Researcher: The target is the Sporulation initiation factor Spo0A C-terminal domain-containing protein from Eubacteriales.

Target sequence: MDWRILSLNYRQIISRLLDCLGANNSCTGYDYIIYGLLLVMDDVKRINLITKSLYIDIAKFYNTSWNCVEKNIRAVVNSIWNSGNEELLEIIFKKSMQKKKLTNKQFFRYMYEYISVLYSKASIEDYNFCFTCPISQHYCKWLDEFYKNVKSQSEN

Starting minibinder: MTLDEAEEIAIRALERGASTQEIIRLLAQVLRAAKATGSKENERRAEMFVYESANVVYMQKLNQ

A model of the two together, with the target as the first chain:
């Protein structure tokens, strides 16, 4: 149960982050990154063996070669780095501190770390996590009101 | 209705992009089903399910 709803939520978060970063959702690499990050959220060790594990698993799913996967992901990563949203690039990747453009491996590492913080598995008793926006980590009135509406209706 | 059945109905509605009002009603039913079990563990499970579902609905709205 947890993975099914979690993967649906991760897919939505990853898609929004890519769109906000300026990725073109018509590019093949866009889909590869989404699926690749879903695999990484399931098992972060896949980043350590990016060619032998991550690219090959993506390639199997899309019936293509790992070289094609790597090339198409790199195109999206480069596009984001050169023409993407500078505020998000600083927040997610600390762009001002980077000496060179991101590698695919670094891209997956930073995205994994950011999504993990945004989508906390923290206890419900930790009220602050329930009401933060998945993208910005700021308080979200809409989520607060949504949750309150659910609770109110559950009490009849 | 069992907790598993209530959760399944809510997941299917999330997958088809049902309205916010429909999702709220279905999630309220998940919480009621969890409470009916008398299990604190089921109530915590249902609270986490509601939290994760709220994020899905929110992100669906942002993607439109």
């Amino acid at each position: 149960m947890d993975w099914r709803i979690l993967s649906l939520n991760y897919r939505q978060i990853i898609s929004r982050l890519l769109d906000c970063l300026g990725a073109n959702n018509s590019c093949t690499g866009y889909d590869y990154i989404i699926y690749g990050l879903l695999l990484v959220m399931d098992d972060v060790k896949r980043i350590n063996l990016i060619t032998k594990s991550l690219y090959i698993d993506i390639a199997k799913f899309y019936n293509t070669s790992w070289n094609c996967v790597e090339k198409n992901i790199r195109a999206v990563v480069n596009s984001i780095w050169n023409s993407g949203n500078e505020e998000l690039l600083e927040i997610i990747f600390k762009k001002s501190m980077q000496k060179k453009k991101l590698t695919n491996k670094q891209f997956f590492r930073y995205m994994y770390e950011y999504i993990s913080v945004l989508y906390s598995k923290a206890s419900i008793e930790d009220y602050n996590f329930c009401f933060t926006c998945p993208i910005s980590q700021h308080y979200c009135k809409w989520l607060d009101e949504f949750y309150k509406n659910v609770k109110s209706q559950s009490e009849n | 209705m069992t907790l598993d059945e209530a959760e399944e109905i809510a997941i299917r509605a999330l997958e088809r992009g049902a309205s916010t009002q429909e999702i709220i009603r279905l999630l309220a039913q998940v919480l009621r089903a969890a409470k009916a079990t008398g299990s604190k563990e089921n109530e915590r499970r249902a609270e986490m399910f509601v939290y994760e579902s709220a994020n899905v609905v929110y992100m669906q709205k942002l993607n439109q």

Modeller: All structures and outcomes here are computed predictions, not laboratory measurements.

Researcher: What does I24L/E52N do, in binder helices 2 and 3?

Modeller: It is predicted to boost binding and becomes the parent sequence. L24 keeps the contacts with target F146, N149, V150 and Q153. N52 sheds a negative charge and trades target L6 and Y119 for I5, retaining a backbone hydrogen bond to N9. Neither substitution can be credited alone.

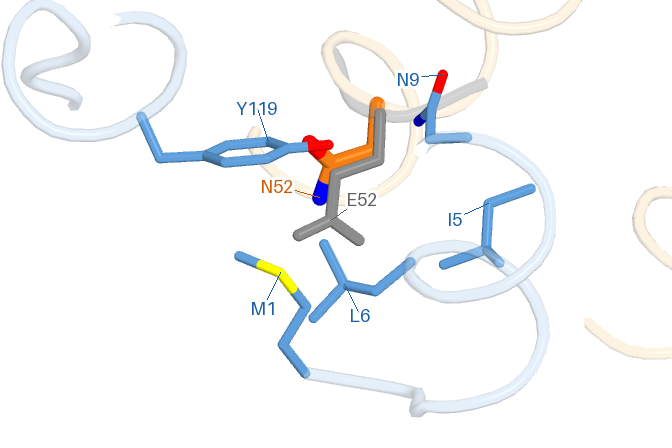
E52N near target I5, L6, N9 and Y119, with the old side chain gray, the new orange and target residues blue. Here and below, any dashes link polar atoms that lie close in one sampled model; some don't hold up in repeat predictions, and the text doesn't count them.

Researcher: And A54F/Y58F, in helix 3?

Modeller: The pair scores far below the parent sequence and is dropped. A54 lay against target F146, and Y58 among target C133, P134, C140, W142 and L143. The variant cannot be placed reliably, so crowding and the missing hydroxyl are only possible explanations.

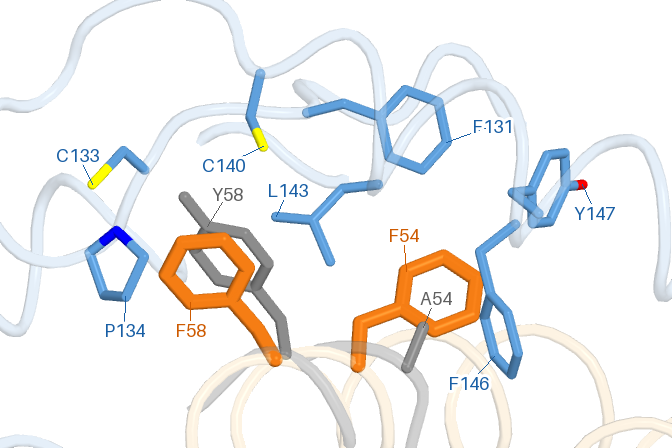
A54F/Y58F near target C133, P134, C140 and F146.

Researcher: What about E8I/E47K, in helices 1 and 3?

Modeller: This is predicted to be neutral, so the parent sequence stays. Salt bridges to target R4 and K151 disappear, while I8 meets target I5 and K47 lies against target Y127 and F129. New packing may offset the lost charge pairs.

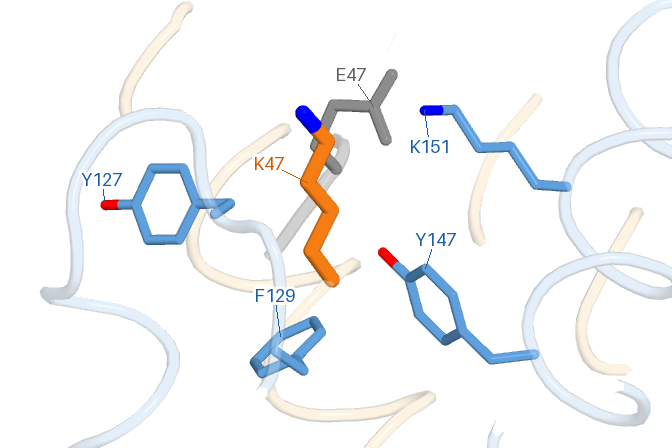
E47K near target Y127, F129 and K151.

Researcher: How does E8L/V57I fare?

Modeller: It scores about level and is not kept. L8 gives up the salt bridge to target R4 and only grazes the target. In helix 3, the larger I57 reaches target F146 as well as W142, with no net benefit.

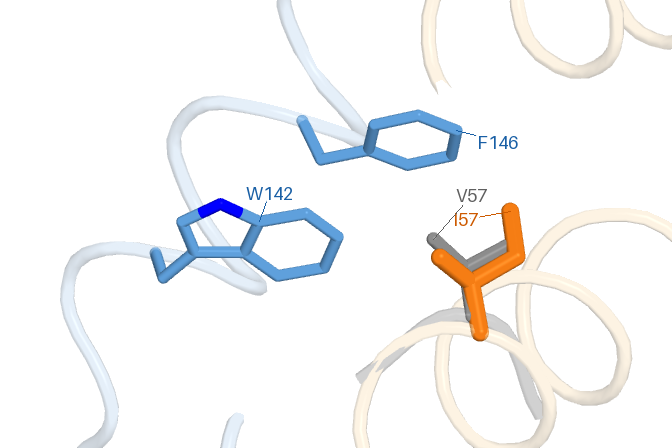
V57I near target W142 and F146, with the old binder laid onto the new pose.

Researcher: And R25V, in helix 2?

Modeller: Predicted affinity is essentially unchanged, and R25 stays. Either side chain merely brushes target Q153, suggesting a peripheral position.

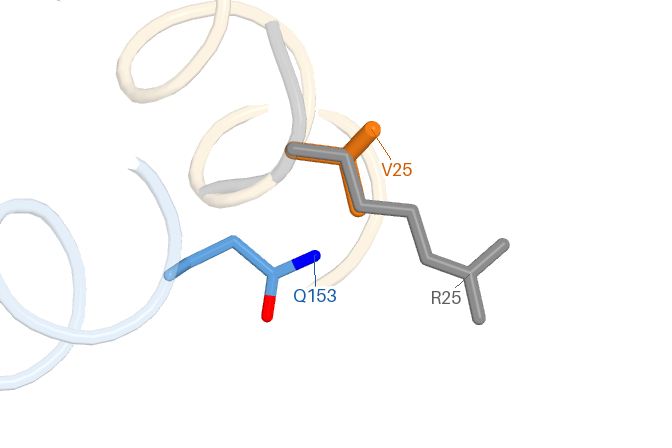
R25V near target Q153.

Researcher: What follows from L31K/R32K, further along that helix?

Modeller: It is predicted to diminish binding and is discarded. K31 loses leucine's contact with target K151, and K32 loses arginine's hydrogen bond to the target Q153 backbone. Binder E47's salt bridge to K151 also goes; a new positive charge near that lysine may be unwelcome.

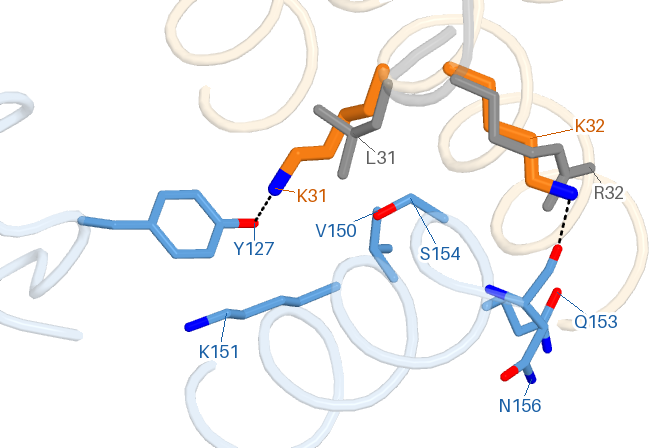
L31K/R32K near target V150, K151, Q153 and S154.

Researcher: How about A28K/V56T/Y58F?

Modeller: Predicted affinity is far lower, so the parent sequence stands. A28 touched target Q153 and S154, V56 touched target I5, L8 and N9, and Y58 sat by target W142. With no dependable model of the new complex, contacts cannot identify the cause.

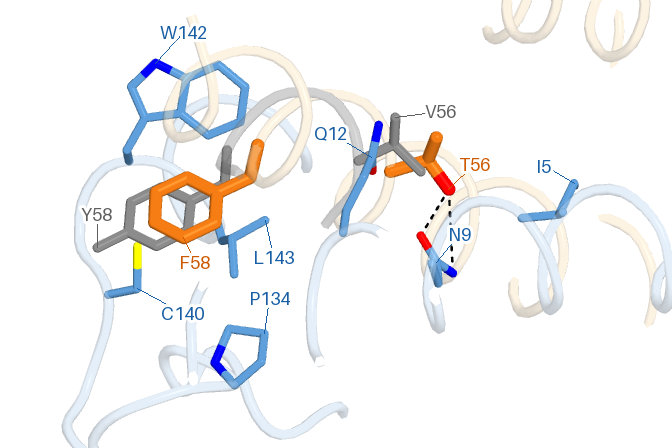
V56T/Y58F near target I5, N9, P134 and W142.

Researcher: And V56I alone, in helix 3?

Modeller: It scores above the parent sequence and replaces it. I56 rests on target L8 and N9, while binder N52 gains hydrogen bonds to target N9 and Y119, and binder F49 meets target I5. The slightly larger hydrophobic side chain may seat its neighbours better.

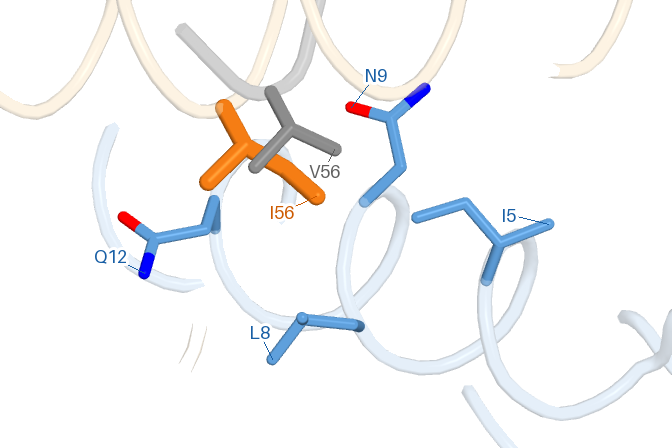
V56I near target I5, L8, N9 and Q12.

Researcher: What does Y51Q/N55Q do on the same helix?

Modeller: The pair is predicted to be beneficial and is carried forward. Q51 gives up tyrosine's hydrogen bonds to the target backbone but keeps touching F129 and C130 and adds Y147. Q55 retains target P134, adding F129 and a hydrogen bond to N9, plausibly through its longer reach.

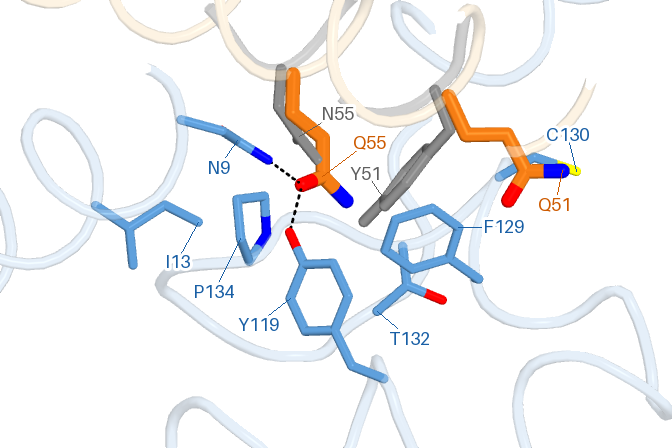
Y51Q/N55Q near target N9, F129, C130 and P134.

Researcher: And I56T/Q60R?

Modeller: It is far inferior by the score and is set aside. I56 lay against target I5, L8 and N9, whereas Q60 had no consistent partner. No reliable pose emerges. Both rounds containing T56 fare badly, hinting that polarity is unsuitable there, though neither isolates it.

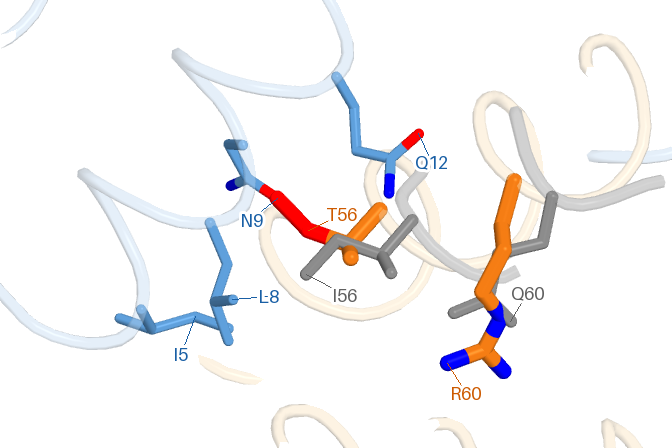
I56T/Q60R near target I5, L8, N9 and Q12.

Researcher: What about L14F/A28S/L31R, across helices 1 and 2?

Modeller: This is predicted to be strongly deleterious and is not kept. L14 skimmed target I5 and L8, A28 met target Q153 and S154, and L31 met target K151 and S154. The new placement is uncertain, but a positive charge at binder position 31 is again a suspect.

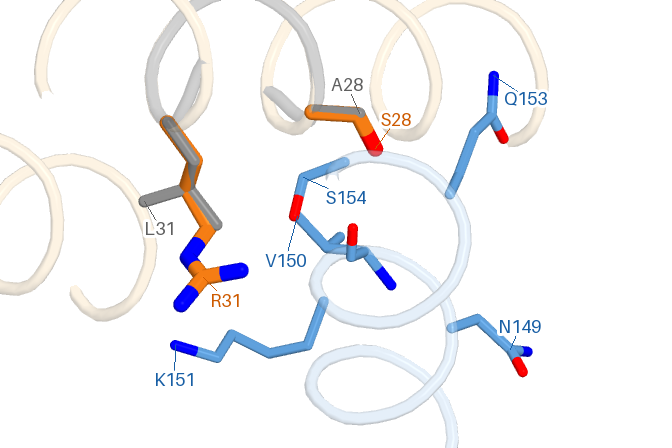
A28S/L31R near target K151, Q153 and S154, with the variant laid onto the earlier design's pose.

Researcher: How does A28S/M48F/S53A compare?

Modeller: Predicted affinity is higher, making this the parent sequence. S28 adds a hydrogen bond to the target V150 backbone. In helix 3, F48 keeps target F129 and exchanges M1 and I124 for L6 and Y119, a plausible setting for an aromatic ring. A53, like serine, hardly reaches target I5. Their separate contributions are unresolved.

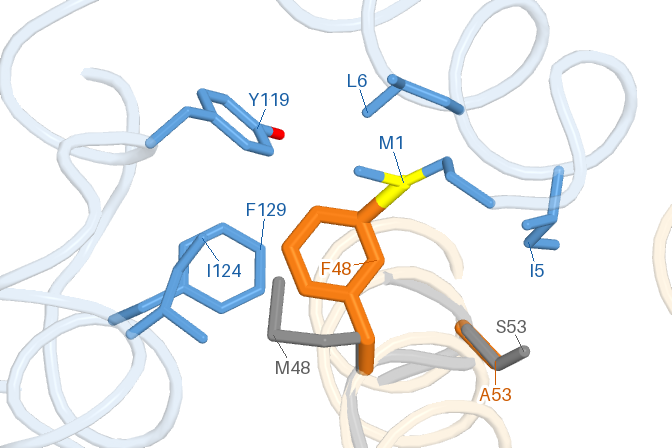
M48F/S53A near target I5, L6, Y119 and F129.

Researcher: And R32L?

Modeller: It is predicted to be neutral, and R32 remains. Leucine still touches target S154 but loses the hydrogen bonds to the Q153 and S154 backbone, so these appear dispensable.

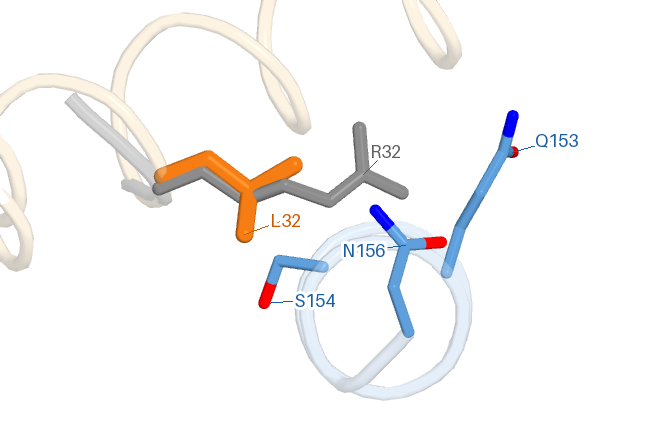
R32L near target Q153, S154 and N156.

Researcher: What about T20I/N63E, in helices 2 and 3?

Modeller: The pair scores alongside the parent sequence and is not adopted. I20 touches target W142 and F146 just as threonine does. E63 loses the hydrogen bond to target R16 and, despite its opposite charge, forms no salt bridge.

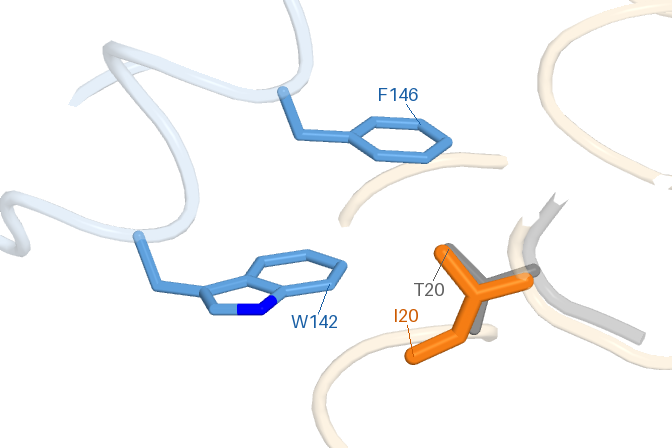
T20I near target W142 and F146.

Researcher: And E15S/Q51F, in helices 1 and 3?

Modeller: It is predicted to diminish binding sharply and is dropped. S15 loses the salt bridge to target R4, while F51 keeps target F129 but swaps C130 for A122. Either the lost charge pair or the bulky nonpolar ring could be responsible.

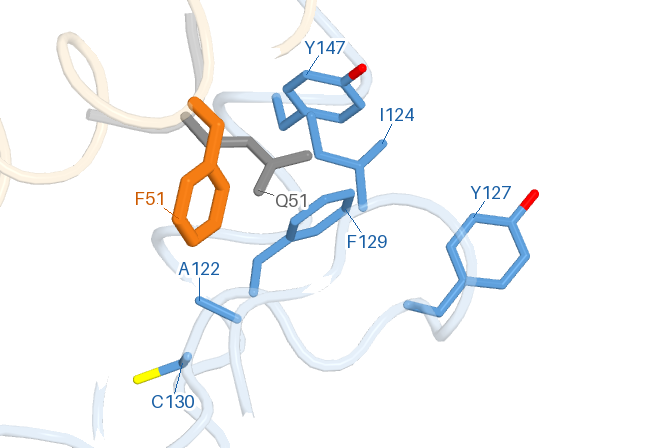
Q51F near target A122, F129 and C130.

Researcher: What happens with E8W/L27V?

Modeller: It scores far below the parent sequence, which stays. W8 touches target R4 without a salt bridge, and V27, in helix 2, still meets target F146 and V150. Earlier rounds tolerated losing E8, so tryptophan's bulk or valine's shorter, branched shape seems the likelier cause.

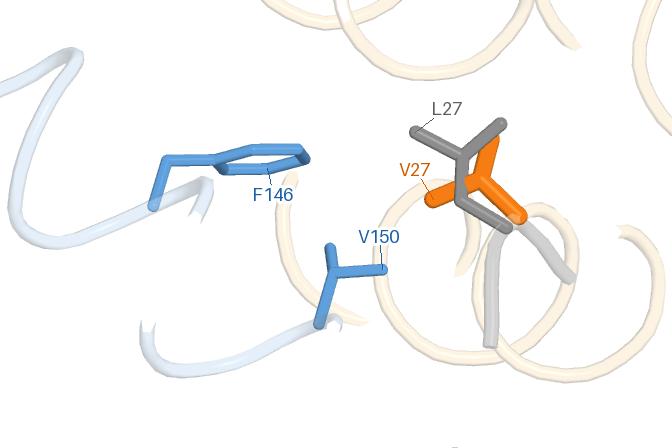
L27V near target F146 and V150.

Researcher: And S28N/V50F?

Modeller: That is inferior by the score and is discarded. N28 hydrogen-bonds to target Q153 and S154 instead of V150. In helix 3, F50 extends beyond target Y147 to F146 and V150. However, binder T20 loses target W142, and binder L24 loses target N149 and Q153, so the added bulk may displace helix 2.

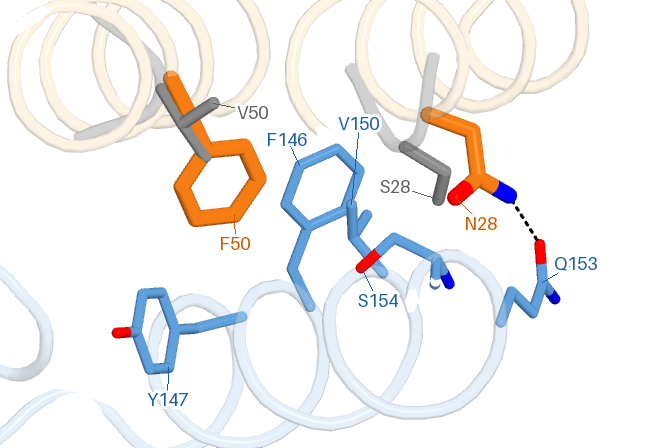
S28N/V50F near target F146, Y147, V150 and Q153.

Researcher: What does A54F do alone?

Modeller: Predicted affinity is far lower, and alanine stays. Besides target F146, the ring reaches C130, Y147 and V150, but binder L27, L31 and F48 lose target F146, K151 and Y119, respectively. This suggests a tight site where bulk disrupts surrounding packing, consistent with A54F/Y58F.

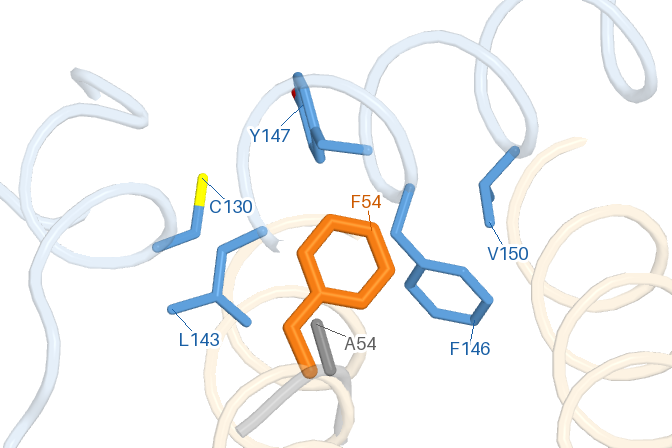
A54F near target C130, F146, Y147 and V150.

Researcher: Which design comes out best?

Modeller: The one carrying I24L/A28S/M48F/Y51Q/E52N/S53A/N55Q/V56I, which scores far above the start and has a confidently predicted interface.

Its sequence: MTLDEAEEIAIRALERGASTQEILRLLSQVLRAAKATGSKENERRAEFFVQNAAQIVYMQKLNQ

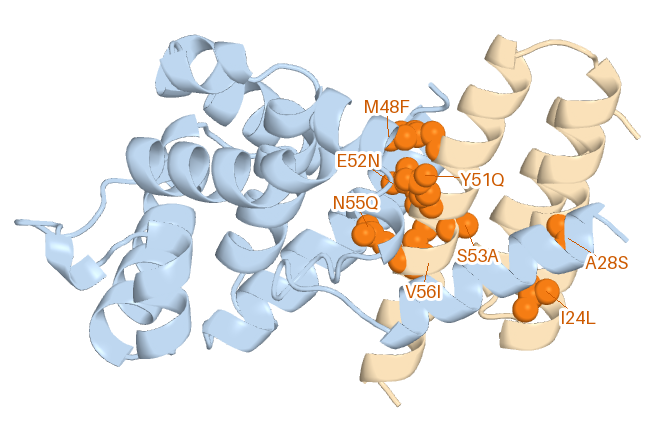
The final complex, with the target pale blue, the binder pale orange and side chains that differ from the start as orange spheres.

Researcher: So what does this target want from a binder?

Modeller: The predictions favor an interface carried by helices 2 and 3. On helix 2, leucines 24, 27 and 31 cover the target helix from F146 to S154, with a small S28 bonding to its backbone.

On helix 3, they favor hydrophobic I56 against target I5, L8 and N9, the only gain isolated to one substitution. Aromatic F48 sits by target Y119 and F129, and Y58 by target W142 and L143. Neutral amides suit binder positions 51, 52 and 55, the latter two bonding to target N9 and Y119. Binder glutamates pair with target R4 and K151, though some replacements are tolerated.

The predictions argue clearly against bulk at binder position 54. From combined substitutions only, they also caution against positive charge at 31, threonine at 56, valine at 27, and phenylalanine at 50, 51 or 58. A larger side chain's extra contacts may not repay what its neighbours lose.